User: The target is Altered inheritance of mitochondria protein 6 from Chitinophagaceae, possibly a single domain of it, and the design is an 84-residue minibinder.

Target sequence: MNKIVFSLLLLIGTATFAQPKQYTTANAHSHNDYEQPVPLHTAYSEMFGSVEADVFWHNGQLLVAHKAEELRPGRTLEEMYLKPLARLVKKNKGHIYADTSRRLQLMIDLKTNGDTTLRTLVELLQKYPVLTGCSSLQIAISGNRPDVSAFTSYPAYIGFDGELEKEYPAEALSRIVMMSADLKKYTSWSGNGIIPASQWDSLQRAVNHAHALRKPVRFWASPDFTNAWYQLIKLEVDYINTDSIRALAGFLRKLPASSFKNETGYKTYQMEPGWSSFTPGIPPIKAH

Starting binder: MADPDRFLAHFNPEQPGFDKEAHMAHYREMFAHFRRNGVDPEEVGYPPGLEEEFEEQFRAVEELQRQGITDPQEIVRRLRERAR

In silico complex, binder last:
Amino acid sequence: MNKIVFSLLLLIGTATFAQPKQYTTANAHSHNDYEQPVPLHTAYSEMFGSVEADVFWHNGQLLVAHKAEELRPGRTLEEMYLKPLARLVKKNKGHIYADTSRRLQLMIDLKTNGDTTLRTLVELLQKYPVLTGCSSLQIAISGNRPDVSAFTSYPAYIGFDGELEKEYPAEALSRIVMMSADLKKYTSWSGNGIIPASQWDSLQRAVNHAHALRKPVRFWASPDFTNAWYQLIKLEVDYINTDSIRALAGFLRKLPASSFKNETGYKTYQMEPGWSSFTPGIPPIKAH
Amino acid sequence: MADPDRFLAHFNPEQPGFDKEAHMAHYREMFAHFRRNGVDPEEVGYPPGLEEEFEEQFRAVEELQRQGITDPQEIVRRLRERAR
């Protein structure tokens, strides 16, 4: 009765404003990027949408390593990421990429006390107004984040990686720029074959929940090869986690999401209010 | 030549809820999707003939099941025997 009319109106409204999501390297996340033979620059050369660095606070410095015992003097966040990025933004006249339609998220995974480490990072970033003022660069904090109630106490350029399916107060949610989870929380799937149907449904609900909040999704501990990438794209995962920069970039060039939308039941994203300009696959607002 | 170990790496008949038809349908759909877009599955990491190899292995599994052999470990053993 009245439900049929309401449902038809909703479908018409969404269809008229939909634009297909284009999967490119904007949807690629370089996991533990500092462990690559050429940190930062390999992922940057492929125009990745996100790169990740793990940082430890150590005697007032932010050192980049996977484990505390791997700390080395000179392997600092500043030398490996901030200085090279600042040079690139200056070279590109205020844009992170020469292609002004592209964005970069620098994800900084805090391995030491969240408040101490993040405050030191904010103090360090005061030296880099070219980065904190760059509208095409998003700084995102993961790992040992400070308490949720403290999110809004940090400068506006600091975004946070949220926990997938966690409920956040509205103020904290406004500072969340993406949501992430361990894929193993949802599935025992190895990446071979298919994700079992009930586990697929669970993943799809989790992704849909984040998208209803207008937050992009990343799973860590995901299988990292063609069969898995294909299925993660079908689930509409926004950042494909990889340690294989060139292989994922090659795959995305050969089978972009635009080829999915007509043949595999791929859902189109809508360009609705509330999506961040840093959402991968959504065209940026035109600059004049 | 069919390789049962390659097949078993992609299909795990010992997993609870294993669905061979759904697994095969997924690979058929994915390979067809690649080809419709001018992409050979080999370009994205699949060796030539893999789809045909999977179809051959599933036919062998179906033959065993028709003979009353439904235990997954016995099916695996028979597939390995067949390849020798």

Where is the site?

Expert: It spans a target loop around G193 and I194, a helix bearing T226, N227 and Y230, and the stretch from K254 to F260. The binder meets it mainly with helix 2 and the following loop. All structures and outcomes here are computed predictions about the interface, not measurements.

User: Each round mutates the best design so far, the parent. How does H33V look for binding?

Expert: Poor; predicted binding deteriorates. Binder H33, in helix 2, hydrogen-bonds to target Y230 and the S259 backbone while resting against L255 and F260. Valine's side chain cannot make those bonds, but the variant cannot be placed reliably, so the cause is uncertain. The parent stays.

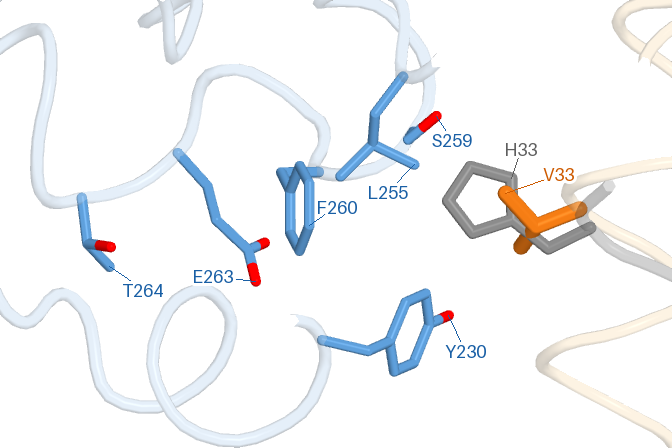
Binder mutation H33V, with the old side chain gray, the new one orange, and target residues including Y230, S259 and F260 blue. Only one of the repeated predictions is pictured each time, with dashes for its possible hydrogen bonds; a bond that most other predictions lack is treated as absent in the text.

User: Explain what H23N does to binding.

Expert: It greatly enhances predicted binding. In helix 2, the binder's histidine lies against target G193 and I194, whereas asparagine hydrogen-bonds to the I194 backbone. A compact amide probably suits this exposed main chain better than a ring. Binder H33 also gains contact with target E263. H23N is carried forward.

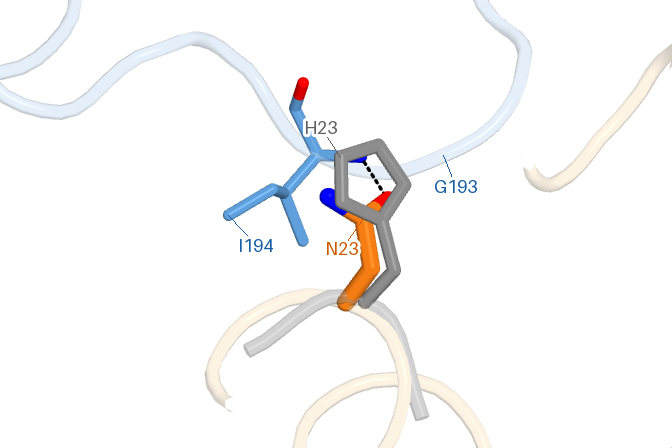
H23N beside target G193 and I194.

User: Weaker or stronger: the binder with E43G?

Expert: Stronger, by prediction. Binder E43, in the loop after helix 2, forms a salt bridge with target K254, which glycine only grazes. Elsewhere, binder Y27 gains a hydrogen bond to target N227, while binder H10 loses its backbone bond to target G193. Glycine's flexibility may let the binder settle in a way that outweighs the lost charge pair. E43G joins the parent.

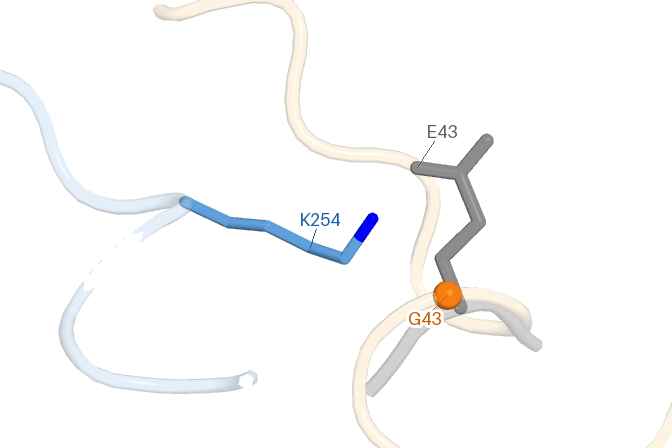
E43G beside target K254.

User: How does F11L look?

Expert: Poor; modelled binding deteriorates. Binder F11, in the loop after helix 1, has no stable target contact, and leucine merely brushes target N192 and G193. Nearby, binder H10 trades target N192 for a backbone bond to G193. These contacts do not clearly explain the decline. F11 stays.

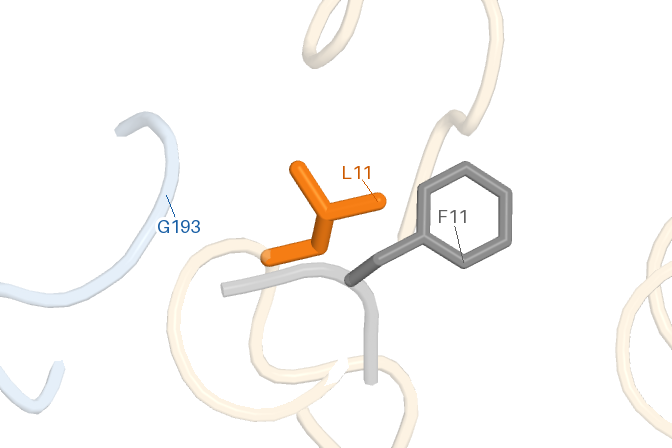
F11L near target G193.

User: Explain what H33V does on the current parent.

Expert: It severely impairs predicted binding. Histidine hydrogen-bonds to target Y230 and the S259 backbone and reaches F260 and E263. Valine touches only S259, and seems too short and nonpolar to bridge these parts of the site. The parent is unchanged.

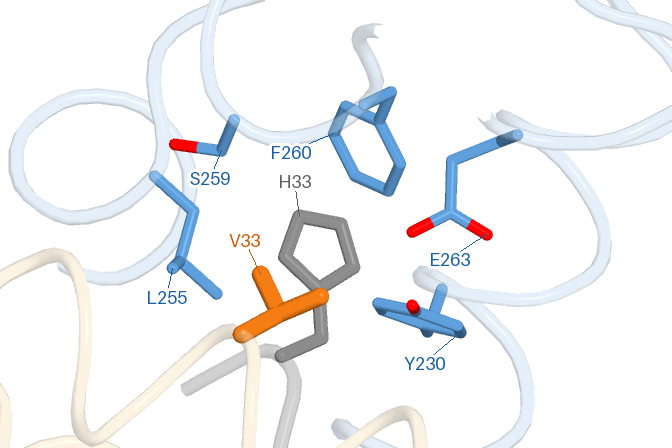
H33V among target Y230, S259, F260 and E263.

User: Weaker or stronger: H33V, V44L and Y46F together?

Expert: Much weaker in the prediction. V33 again retains only target S259. In the binder's loop, L44 keeps its backbone bond to target T226 and its contacts with F251 and K254, but no longer nestles against T226. Binder F46 still meets T226 but, lacking a hydroxyl, loses the bond to the target's N227 backbone. Binder N23 and R36 also lose polar contacts. H33V could account for the decline, given its effect alone. The set is dropped.

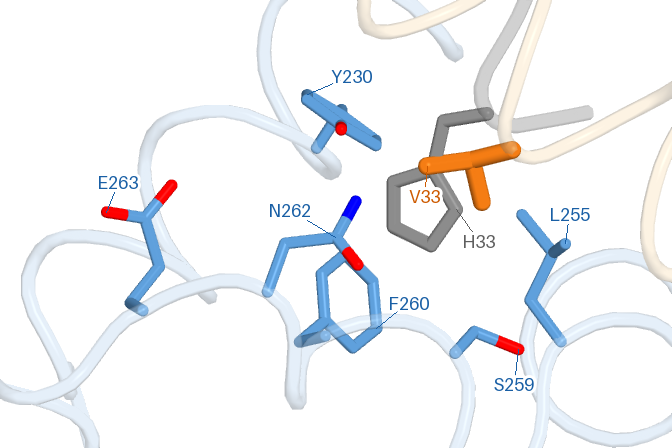
H33V with target Y230, S259, F260 and E263.

User: How does R36V look for binding?

Expert: Poor; computed binding falls. Binder R36, in helix 2, forms a salt bridge with target E263. Short, uncharged valine finds no lasting partner, and binder H33 loses touch with E263 too. The charge pair likely secures this end of the helix, and R36 stays.

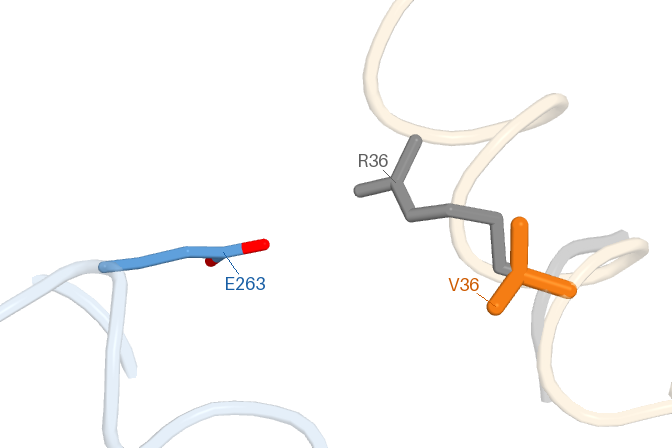
R36V near target E263.

User: Explain what N23K does to binding.

Expert: It sharply impairs predicted binding. Asparagine bonds to the target's I194 backbone, while the lysine variant has no dependable placement. A long, charged chain may fit poorly so close to the target loop, though there are no contacts to confirm that. N23 stays.

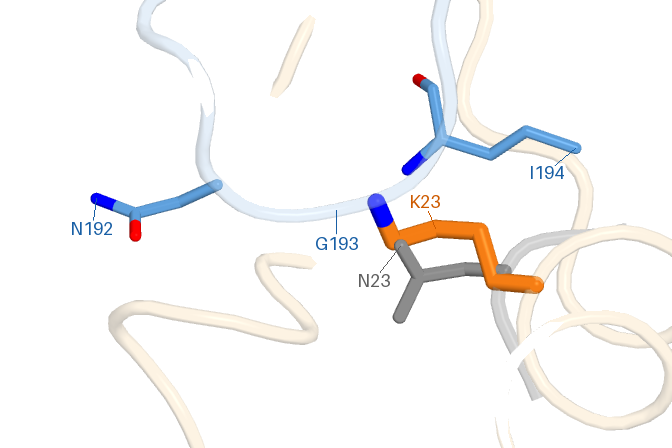
N23K laid onto the earlier design's pose, beside target N192, G193 and I194.

User: Weaker or stronger: the binder with H33F?

Expert: Much weaker, as modelled. Phenylalanine still contacts target Y230, F260 and E263 and adds L255 and T264, but the hydrogen bonds to Y230 and S259 vanish. This suggests that an aromatic ring is not enough, and that histidine's nitrogens matter. H33 stays.

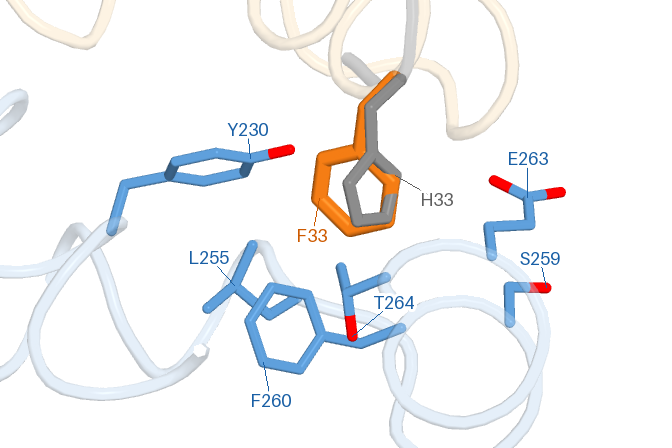
H33F among target Y230, L255, S259, F260, E263 and T264.

User: How does Y27S look?

Expert: Very poor; predicted binding drops steeply. From helix 2, binder Y27 lies against target G193 and N227, hydrogen-bonding to N227 and the G193 backbone. Serine holds neither, presumably for lack of reach. New backbone bonds from binder A9 and H10 to the target loop do not compensate, so Y27 stays.

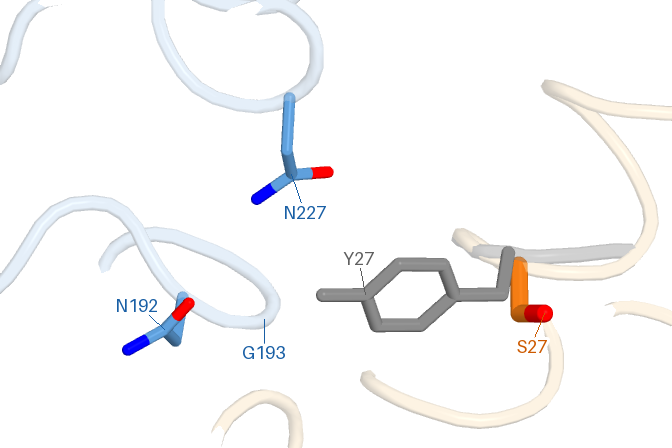
Y27S with target N192, G193 and N227.

User: Explain what F11L, H33V and Y46F do together.

Expert: They greatly impair computed binding. Binder position 11 has no settled contact before or after, V33 keeps only a touch on target S259, and F46 remains against target T226 without the bond to N227. F11L and H33V each fare worse alone, so both may contribute, while Y46F's share is unknown. None is kept.

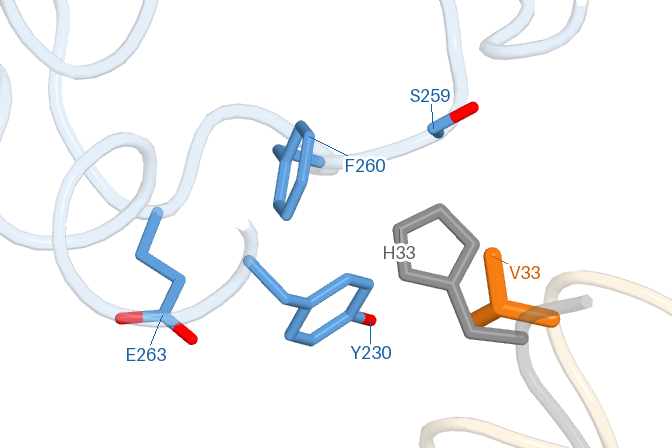
H33V beside target Y230, S259, F260 and E263.

User: Weaker or stronger: the binder with V44Y?

Expert: Weaker, by prediction. Tyrosine keeps valine's contact with target T226 and F251, but loses K254 and the backbone hydrogen bond to T226. Binder Y27 also loses its bond to target N227. The bulky ring may push the binder's loop out of position. The parent stands.

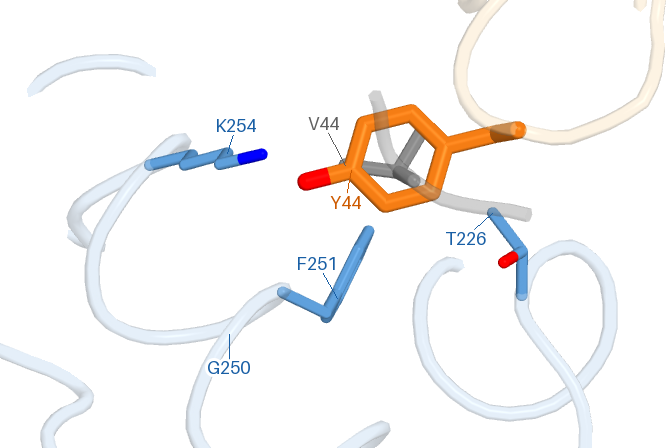
V44Y among target T226, F251 and K254.

User: How do P16E, V44L and Y46F look together?

Expert: Promising: predicted binding improves. In the loop before helix 2, binder P16 only skims target S188 and P196, whereas glutamate hydrogen-bonds to S188. L44 gives up valine's packing against target T226 but preserves the backbone bond to it, along with the F251 and K254 contacts. F46 stays on T226 and loses the N227 bond. The new S188 bond is a plausible contributor, but no mutation is isolated here. All three enter the parent.

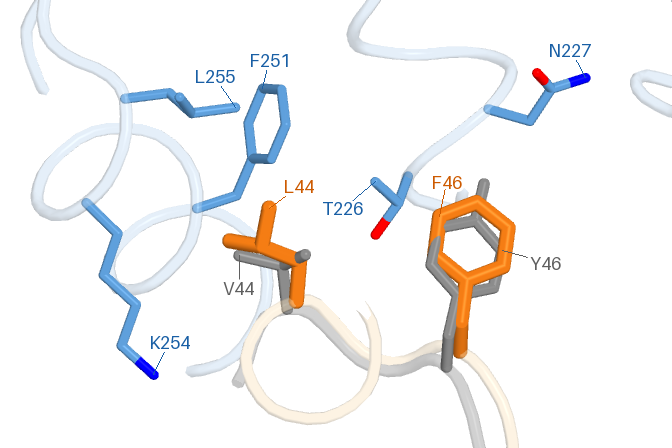
V44L and Y46F with target T226, N227, F251 and K254.

User: Explain what Q15L does to binding.

Expert: It leaves predicted binding about unchanged. Glutamine in this binder loop lightly brushes the target loop, while leucine sits against the nonpolar W189 and P196 there. However, binder E16 loses its bond to target S188, and binder H33 its bonds to target S259. Gains and losses may cancel, and Q15 stays.

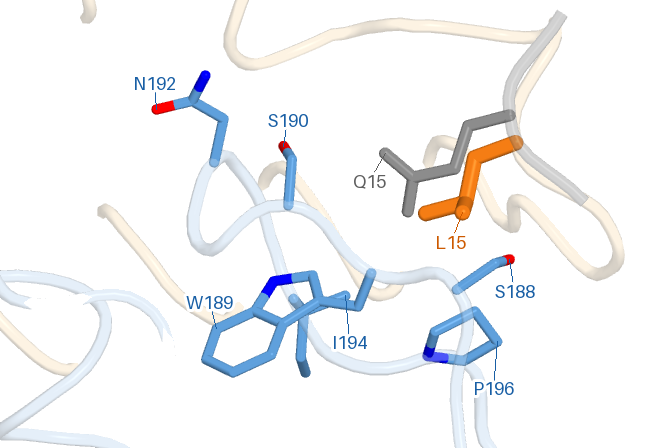
Q15L near target S188, W189 and P196.

User: Weaker or stronger: the binder with E16Y?

Expert: Much weaker in the model. Tyrosine leans on target P196 instead of bonding to S188. Farther away, binder Y27 loses its bond to target N227, and binder L44 its contact with target K254. Ring packing appears to be a poor substitute for glutamate's polar contact. E16 stays.

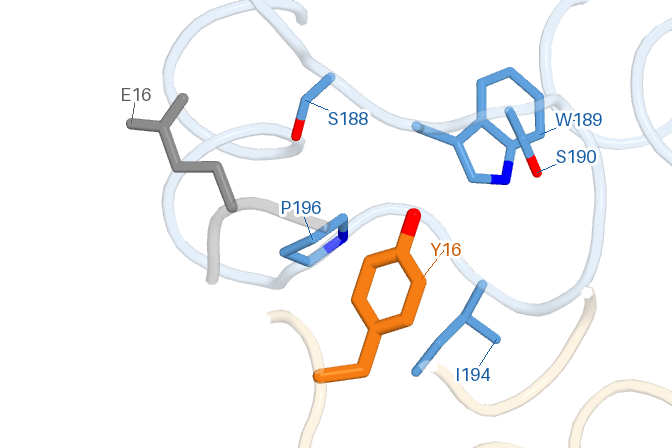
E16Y near target S188 and P196, with the old binder laid onto the new pose.

User: How does F34L look for binding?

Expert: Very poor; expected binding deteriorates markedly. Binder F34, in helix 2, rests against target Y230 and L255, while leucine meets P256 instead. Binder H33 and R36 both lose hold of target E263. The broad, flat ring probably fills this patch and helps position the helix. F34 stays.

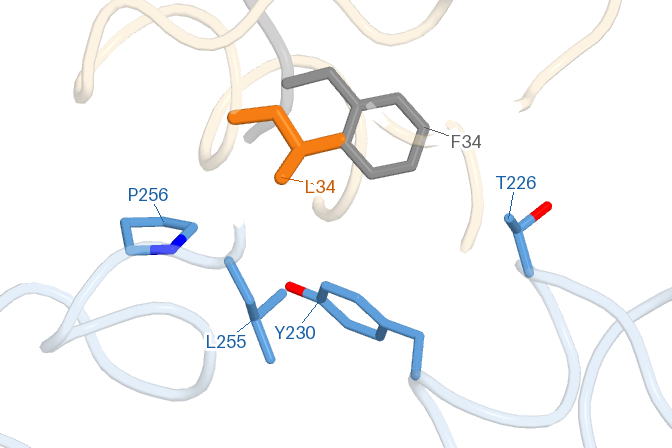
F34L among target Y230, L255 and P256.

User: Explain what H10Y, H33Y and N37T do together.

Expert: They severely impair predicted binding. In helix 1, binder Y10 exchanges contact with target N192 for a backbone bond to G193. Y33 still touches target Y230, but loses histidine's hydrogen bonds and turns toward S258 and P256, bonding to the latter's backbone. In helix 2, binder position 37 shifts from target L255 to P256. Binder F34 also loses L255, and L44 its bond to target T226. The larger ring at 33 may displace the helix, but the effects cannot be separated. The set is dropped.

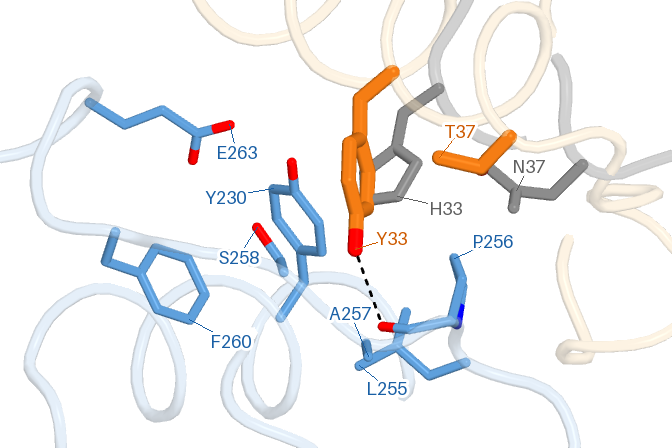
H33Y and N37T with target Y230, L255, P256 and S258.

User: Which design is best overall?

Expert: The one carrying P16E, H23N, E43G, V44L and Y46F. Its predicted binding is far better than the starting design's, and its interface is modelled with confidence.

Final sequence: MADPDRFLAHFNPEQEGFDKEANMAHYREMFAHFRRNGVDPEGLGFPPGLEEEFEEQFRAVEELQRQGITDPQEIVRRLRERAR

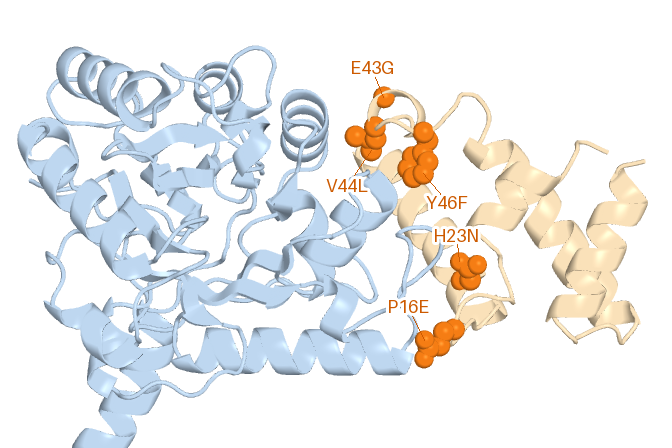
The final complex, with the target pale blue, the binder pale orange, and side chains that differ from the start as orange spheres.

User: What does this target want from a binder?

Expert: The predictions favor a helix 2 that combines ring packing with polar bonds. That means histidine at 33 for target Y230 and S259, tyrosine at 27 spanning G193 and N227, phenylalanine at 34 against Y230 and L255, and arginine at 36 opposite E263. Binder H26 and M30 also cover target Y230, though neither is varied. Asparagine is favored at 23, even though its bond to target I194 is not evident in the final complex.

In the binder's loops, they favor glycine at 43, whose backbone bonds to target K254 in the final model. Favored as a group are glutamate at 16 for target S188, leucine at 44 for F251 and K254, and phenylalanine at 46 for T226.

They argue against nonpolar replacements at binder position 33, smaller side chains at 27, 34 or 36, lysine at 23, leucine at 11, and tyrosine at 16 or 44.